Editing an antibody Fv against a Gloeobacter histidine kinase

The target was a histidine kinase from Gloeobacter, possibly a single domain of it. The site combined a helical stretch near the N-terminus, bearing charged and aromatic side chains, with a largely hydrophobic patch on nearby strands.

Target sequence: MFDDWRIRYLLECLPQIAWTARANGALDCCNKRALDYTGMSGEQLQGWGWKAVVHPKDLPSCLQRGYKATRTGTSYAMEYRLRAGDGNYRWHLMQVQPIRDAEGRIAQWFGTCTDIDAYKSCIRPASDGESGQHES

Starting Fv: VH: QVQLQQSGAELVRPGASVTLSCKASGYTFTSHLMHWVKQTPVHGLEWIGTILPIFGVTAYNQKFKGKAILTAGKSSSTAYMELRSLTSEDSAVYYCTGLNSVLDYWGQGTLVTVSA VL: DVVMTQTPLSLPVSLGDQASISCRSSQSVVHSNGETGLHWYLQKPGQSPNLLIYKVSNRASGVPDRFSGSGSGTDFTLKISRVEAEDLGVYFCSQTSPKSDTFGGGTKLEIK

The two are predicted to dock like this:
């Protein structure tokens, strides 16, 4: 558990959103960067409150990947959109790892979310939202 | 049941580098802090730095920035410290220690001797 | 940097004596959660340091009740009510803060 104040200090130094979840995926703790980005309190994000900040189109695959991970016990990564406090969505790379107890059972999940929106913008075609329809 | 087993003594020449290892057992290595401490007769015990293996995040004593590089092998439950550009002032006993904010478990120490 | 000043440097005793070791920090070692990151270690000859007291006054597992810690702010004390032969060695205080650990210079407890 990351309730140790020294571990908390290191998590606050990360240039990424950092979070922990219970074995079932319910959010346990996150760093200040998560609060600052989403504009939400830790209490609002805790448990399953984090679902509210995942883009509706990305939430089903996010939940599916999380469910698959809990059954397989494997690390995973995915890209998804998180809502900022201003209401705008930005692409993030989420990377998730299990923490196991001495019996090999999943005790917690750790994850980071890295803002990759600038990278995604560089890859997209340099045209308005309808140019893809136009070009096809 | 917690054990920290350090690598053996090192005899090295000035200017070289050396990597020390610390194998952890009896606890969840990836989610606990690992610290490194230097001991000399002149300066006593000096904290070098700390790593949280699951994120690979480190913090260093300013005195040892550029001298020491901390890494961890998560699957092997092993912490590493590289000491670079060795001088006679780096001759010391080096400990790995944990867990978390209280240093309640210590390795047996690794003697590093830098000899011209 | 938090400087830890430990006195005395050497403490000669007879077995059965009471012993007292002082540790002073250059600044407060109380964290935002109210905990005090002040700890005591004993290093016996040829051994690694061993934790005796954590967070000012809490005895580590297996440490006899003849050891006690006290203090507040910047001034802390380790007491041994009746020194035994197994207590001989070098005692260190330390502080643990979010940014660093620092150690006192040590106190050698030895037979006079």
């Amino acid at each position: 558990m990351f309730d140790d104040w020294r571990i908390r200090y290191l998590l606050e130094c990360l240039p990424q959103i950092a979070w922990t979840a219970r074995a079932n995926g319910a959010l346990d703790c996150c760093n200040k960067r998560a609060l600052d980005y989403t504009g939400m309190s830790g209490e609002q994000l805790q448990g399953w409150g984090w679902k509210a900040v995942v883009h509706p189109k990305d939430l089903p695959s996010c939940l599916q990947r999380g469910y698959k991970a809990t059954r397989t016990g494997t690390s995973y990564a995915m890209e998804y959109r998180l809502r900022a406090g201003d209401g705008n969505y930005r692409w993030h790379l989420m990377q998730v790892q299990p923490i196991r107890d001495a019996e090999g059972r999943i005790a917690q999940w750790f994850g980071t979310c890295t803002d990759i929106d600038a990278y995604k913008s560089c890859i997209r075609p340099a045209s308005d939202g309808e140019s893809g329809q136009h070009e096809s | 049941q917690v054990q920290l087993q350090q690598s053996g003594a090192e005899l090295v020449r000035p200017g070289a580098s050396v990597t020390l290892s610390c194998k952890a057992s009896g606890y969840t290595f990836t989610s606990h802090l690992m610290h490194w401490v230097k001991q000399t007769p002149v300066h006593g015990l000096e904290w070098i730095g700390t790593i949280l293996p699951i994120f690979g995040v480190t913090a260093y004593n300013q005195k040892f920035k550029g001298k020491a590089i901390l890494t961890a092998g998560k699957s092997s439950s092993t912490a590493y410290m590289e000491l670079r550009s060795l001088t006679s002032e780096d001759s010391a006993v080096y400990y790995c220690t944990g867990l978390n904010s209280v240093l309640d478990y210590w390795g047996q120490g690794t003697l590093v001797t830098v000899s011209a | 940097d938090v400087v830890m000043t430990q006195t005395p440097l050497s403490l000669p005793v007879s077995l059965g004596d009471q012993a007292s070791i002082s540790c002073r920090s250059s600044q407060s070692v109380v964290h935002s959660n109210g905990e005090t990151g002040l700890h005591w270690y004993l290093q016996k000859p040829g051994q690694s340091p061993n934790l005796l007291i954590y967070k000012v006054s809490n005895r580590a597992s297996g440490v006899p009740d003849r050891f006690s810690g006290s203090g507040s702010g910047t001034d802390f004390t380790l007491k041994i009510s009746r020194v035994e032969a197994e207590d001989l060695g070098v005692y260190f205080c330390s502080q643990t803060s979010p940014k660093s650990d620092t150690f006192g210079g040590g106190t050698k407890l030895e037979i006079k």

All structures and effects on binding described here came from computation rather than experiment. Numbering runs sequentially along each chain; binder residues are marked VH or VL, and unmarked residues belong to the target.

At the start, VH CDR-H2 lay against target residues including Leu14, Ile99 and Phe110, while the third CDRs of both chains gathered around Asp4, Trp5 and Arg6. Each variant was made from, and compared with, the best design so far, called the template.

VH Val57Pro + VL Asn33Arg strengthened predicted binding. VH Val57 in CDR-H2 had rested on Leu10 and Leu14, whereas the proline made no steady contact in this model. In CDR-L1, VL Asn33 had grazed Trp5, and the arginine sat near the like charge of Arg8. Elsewhere, VH Ser31 reached Met1 and VH Thr50 lost its hydrogen bond to Arg6. These contacts did not readily explain the gain. Both edits entered the template.

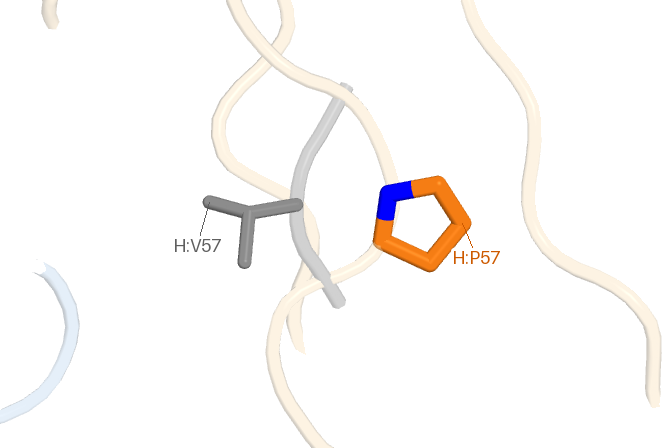
VH Val57Pro, with the old binder laid onto the new pose, the old side chain gray and the new one orange; target residues, blue in close-ups, were too distant to draw. Dashes in these pictures mark polar contacts in a single prediction; the text follows the consensus of the predictions, so the two can differ.

For VH Thr58Val + VL Pro98Leu, the predicted outcome was a loss of affinity. VL Pro98 in CDR-L3 had nestled against Trp5 and Tyr9, and leucine traded that packing for a backbone hydrogen bond to Trp5. VH position 58 stayed at the fringe of the interface. The Fv shifted, gaining contacts through VH His32 and VH His35 but parting VH Leu33 from Arg6 and VH Leu52 from Ile7. The rigid proline may have shaped its loop to fit the two aromatic rings. The template was kept.

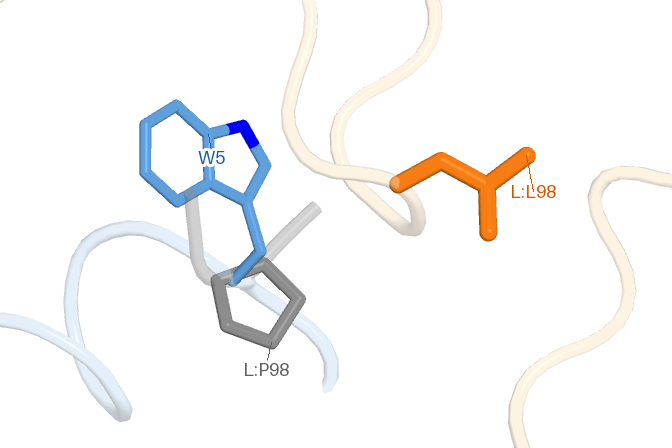
VL Pro98Leu beside target Trp5, with the old binder laid onto the new pose.

With VH Ser101Val + VL Asp101Glu, computed binding went down sharply. VH Ser101 in CDR-H3 had hydrogen-bonded to Asp4 and touched Trp5, while VL Asp101 in CDR-L3 had formed a salt bridge with Arg6. The variant could not be placed reliably, so its contacts were unknown. Valine lacks a hydroxyl and glutamate carries its charge one carbon farther out, so either could have upset this polar arrangement. Neither edit was retained.

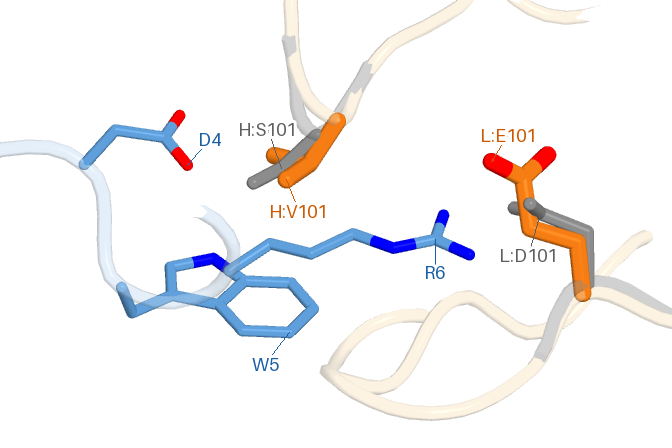
VH Ser101Val + VL Asp101Glu laid onto the template's pose, near target Asp4, Trp5 and Arg6.

VH Ile54Val + VL His31Asn weakened modelled binding. VH Ile54 in CDR-H2 had covered Ile99 and Phe110 and hydrogen-bonded to Gln97 through its backbone; valine merely leaned on Gln97. VL position 31 in CDR-L1 touched Trp5 before and after. The pose moved, and VL Pro98 lost Tyr9 amid other rearrangements. The shorter valine may have filled the hydrophobic patch less well. The pair was dropped.

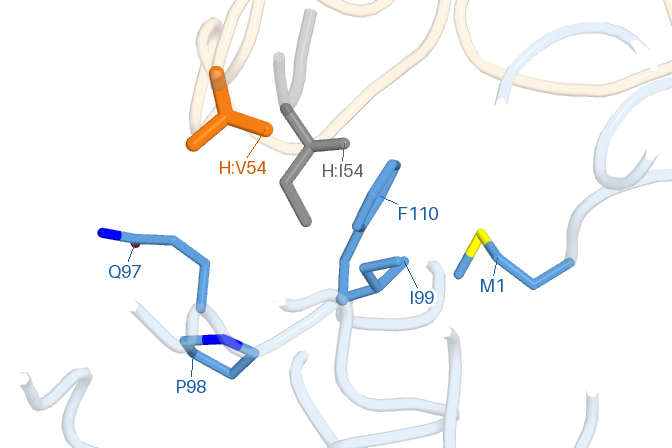
VH Ile54Val among target Met1, Gln97, Pro98, Ile99 and Phe110.

For VH Ile54Val + VL His31Tyr, the prediction was lower affinity. Here valine kept the Gln97 hydrogen bond and the Phe110 contact, and tyrosine still met Trp5. Both valine variants, however, lost the Ile99 contact at this position and the one between VH Ser31 and Met1. That suggested a role for isoleucine's extra carbon, although both also replaced VL His31. The template stood.

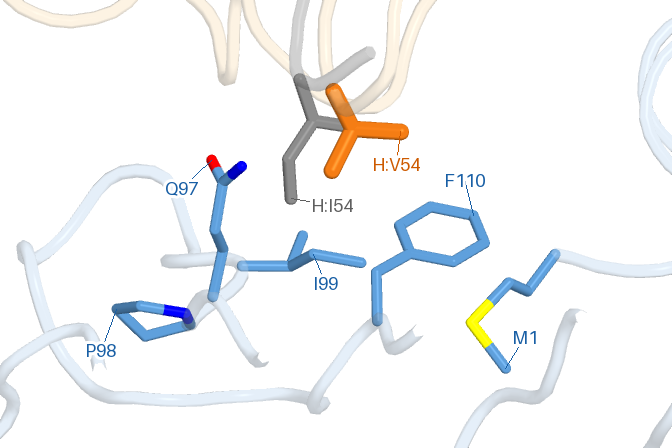
VH Ile54Val in this variant, with target Met1, Gln97, Pro98, Ile99 and Phe110.

With VH Thr58Ile + VL Asp101Trp, expected binding fell steeply. VH Thr58 had only brushed Leu10, but VL Asp101 had paired with Arg6, and no dependable pose emerged after the edits. A bulky, neutral tryptophan cannot form that salt bridge, making it the likelier cause, though it was not tested alone. The variant was set aside.

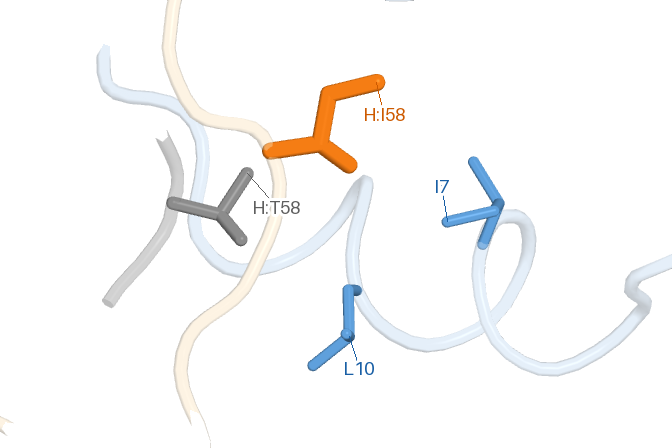
VH Thr58Ile near target Ile7 and Leu10.

VL Val56Ala + VL Lys99Pro greatly weakened predicted binding. VL position 56 in CDR-L2 had no stable contact with either side chain. VL Lys99 in CDR-L3 had lain against Tyr9, whereas proline only skimmed Trp5. The Fv shifted, and VH Ile54 lost its hydrogen bond to Gln97. Proline lacks lysine's reach and restricts the backbone, so it may have distorted the loop. Neither edit was carried forward.

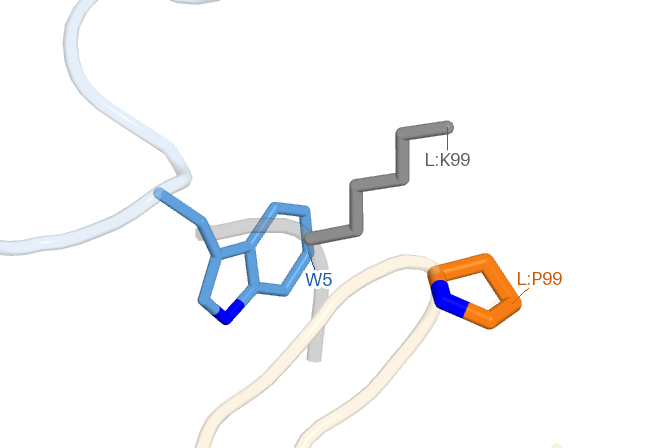
VL Lys99Pro near target Trp5, with the old binder laid onto the new pose.

For VH Ser31Asp + VL Lys99Glu, the computed outcome was a large loss of affinity. VH Ser31 in CDR-H1 had sat against Met1 and Ile99, and VL Lys99 against Tyr9. The variant gave no trustworthy pose. Burying an aspartate beside nonpolar residues may have been costly, and glutamate may have been a poor substitute for lysine's long chain beside an aromatic ring. The template was unchanged.

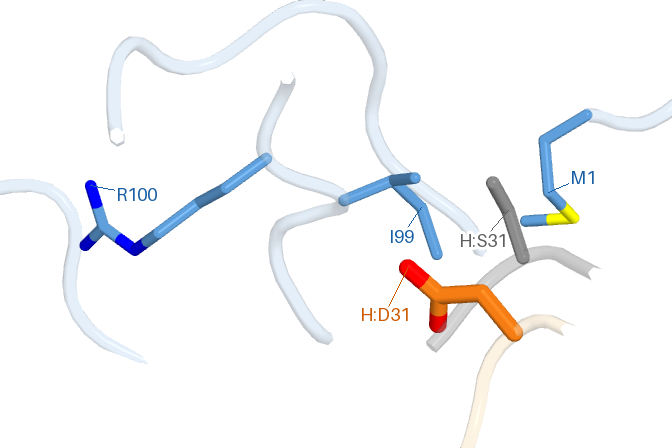
VH Ser31Asp beside target Met1, Ile99 and Arg100.

With VL Thr96Ser, predicted binding went up. This CDR-L3 position touched Trp5 both before and after, and the new contacts appeared on the other chain. VH Thr50 regained its hydrogen bond to Arg6, and VH Ser101 added hydrogen bonds to Trp5 and the Arg6 backbone. Removing one methyl group perhaps let the target helix settle better between the chains. As the sole edit, it could be credited with the gain, and it joined the template.

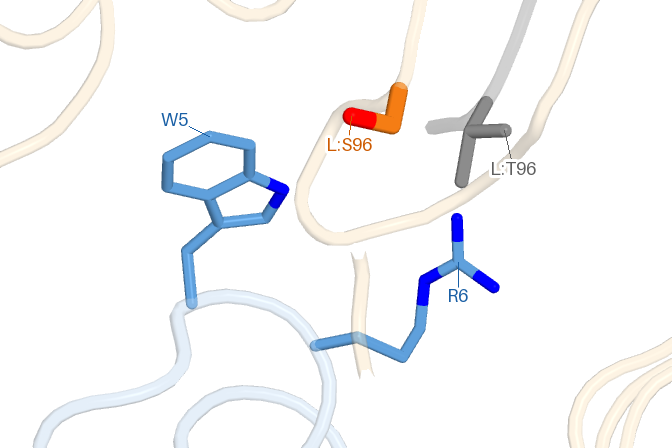
VL Thr96Ser beside target Trp5 and Arg6.

VL Gly37Tyr + VL Ser97Asn severely weakened modelled binding. In CDR-L1, glycine had scarcely reached Trp5, while tyrosine both pressed against it and hydrogen-bonded to it. In CDR-L3, however, asparagine lost the backbone hydrogen bond that serine had made to Arg6. VH Ser101 also lost its bond to the Arg6 backbone, and VL His31 left Trp5. The added bulk seemed to displace more useful contacts than it supplied, and the pair was discarded.

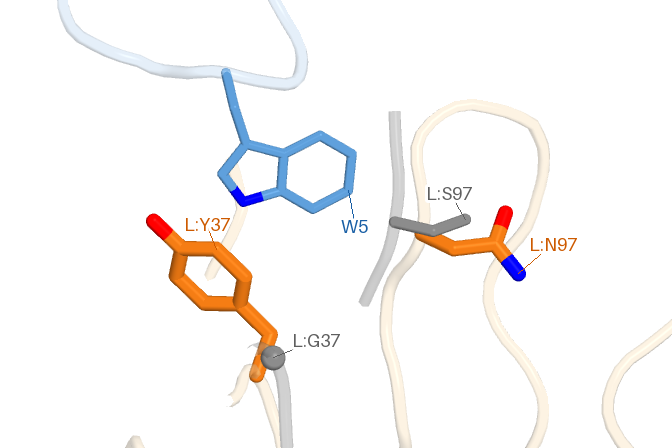
VL Gly37Tyr + VL Ser97Asn around target Trp5.

For VL Glu35Lys, the predicted result was reduced affinity. Both side chains at this CDR-L1 position lay against Trp5, so the contacts did not explain the loss. A positive charge may have been less welcome near a helix bearing Arg6 and Arg8. The template kept its glutamate.

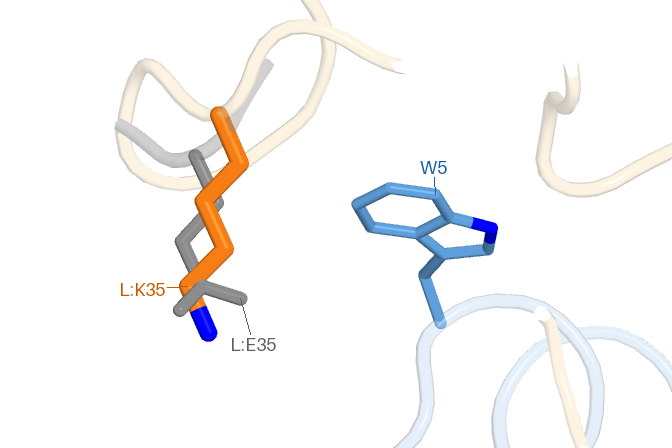
VL Glu35Lys beside target Trp5.

With VL Ser97Thr + VL Pro98Val, computed binding dropped far below the template's. Both original residues had hydrogen-bonded to Arg6 through their backbones, and the proline had also contacted Trp5 and Tyr9. The variant's pose was uncertain. Two adjacent beta-branched residues could have bent CDR-L3 away from the shape those bonds required. Neither edit was kept.

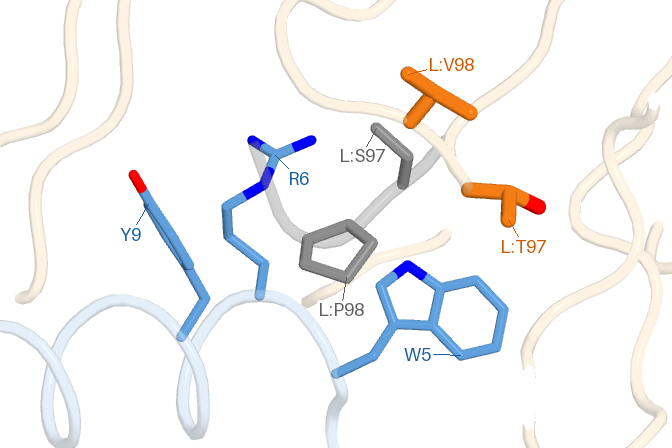
VL Ser97Thr + VL Pro98Val laid onto the template's pose, near target Trp5, Arg6 and Tyr9.

VH Thr50Ile + VH Ser101Asp greatly weakened expected binding. VH Thr50 in CDR-H2 had hydrogen-bonded to Arg6, and VH Ser101 to Asp4, Trp5 and the Arg6 backbone. With no reliable pose, the cause could only be inferred: isoleucine removed a hydroxyl, and aspartate would have faced the like charge of Asp4. The template stayed as it was.

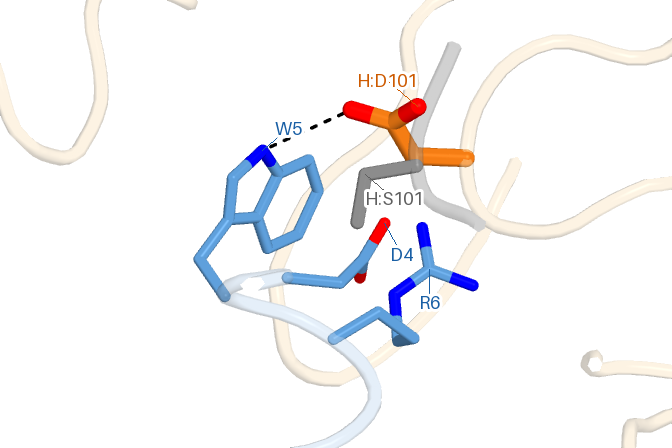
VH Ser101Asp near target Asp4, Trp5 and Arg6.

For VH Thr28Asn + VH Phe55Leu, the predicted outcome was a gain of affinity. In CDR-H1, asparagine preserved threonine's hydrogen bond to the Arg100 backbone. In CDR-H2, leucine kept phenylalanine's contacts with Leu14 and Phe110 but gave up Gln16 and Thr112. Next to it, VH Ile54 exchanged its hydrogen bond to Gln97 for packing. Leucine may have fitted the patch more comfortably, but the contacts did not show why the pair helped or which edit mattered. Both were adopted.

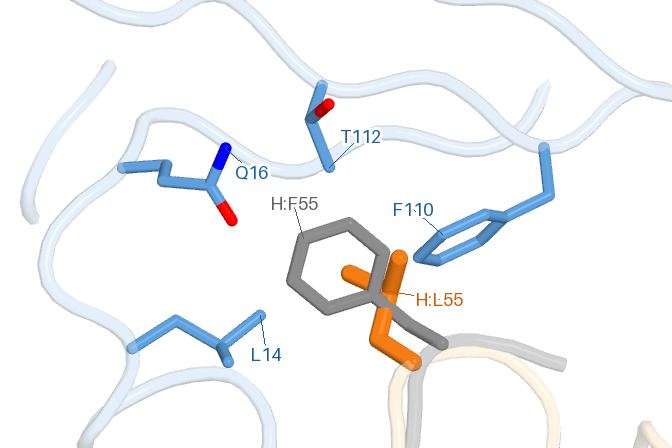
VH Phe55Leu among target Leu14, Gln16, Phe110 and Thr112.

The best design overall carried VH Thr28Asn + VH Phe55Leu + VH Val57Pro + VL Asn33Arg + VL Thr96Ser. Its predicted binding was far better than at the start, and its interface was modelled with confidence, with VH Pro57 now resting on Leu10 and Leu14.

Final Fv: VH: QVQLQQSGAELVRPGASVTLSCKASGYNFTSHLMHWVKQTPVHGLEWIGTILPILGPTAYNQKFKGKAILTAGKSSSTAYMELRSLTSEDSAVYYCTGLNSVLDYWGQGTLVTVSA VL: DVVMTQTPLSLPVSLGDQASISCRSSQSVVHSRGETGLHWYLQKPGQSPNLLIYKVSNRASGVPDRFSGSGSGTDFTLKISRVEAEDLGVYFCSQSSPKSDTFGGGTKLEIK

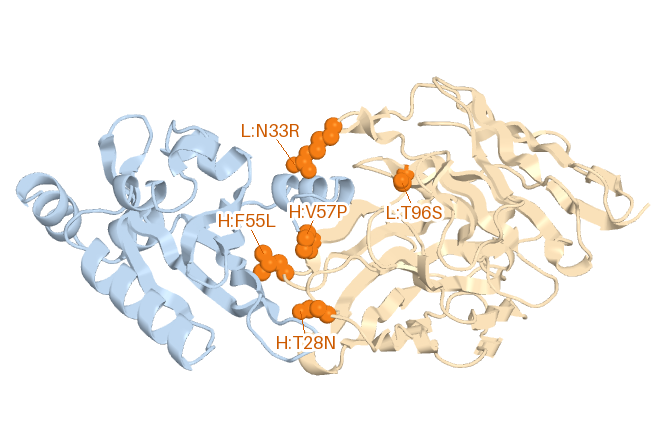
The final complex, with the target pale blue, the binder pale orange and side chains that differ from the start as orange spheres.

Overall, the predictions favored small polar side chains around target Asp4, Trp5 and Arg6: VH Ser101 and VH Thr50 for hydrogen bonds, VL Asp101 for the salt bridge, and serine over threonine at VL position 96. They also favored keeping VL Ser97, VL Pro98 and VL Lys99, a stretch that offered its backbone to Arg6 and its side chains to Trp5 and Tyr9. Across Leu10, Leu14, Ile99 and Phe110, the preferred surface was aliphatic, formed by VH Ile54, VH Leu55 and VH Pro57, with the small, neutral VH Ser31 nearby and a hydrogen-bonding side chain at VH position 28.

The predictions argued against lysine at VL position 35. Less certainly, because the edits came in pairs, they also argued against acids at VH positions 31 and 101, shortening VH Ile54, adding bulk around Trp5 and Arg6, and replacing VL Asp101, even with glutamate.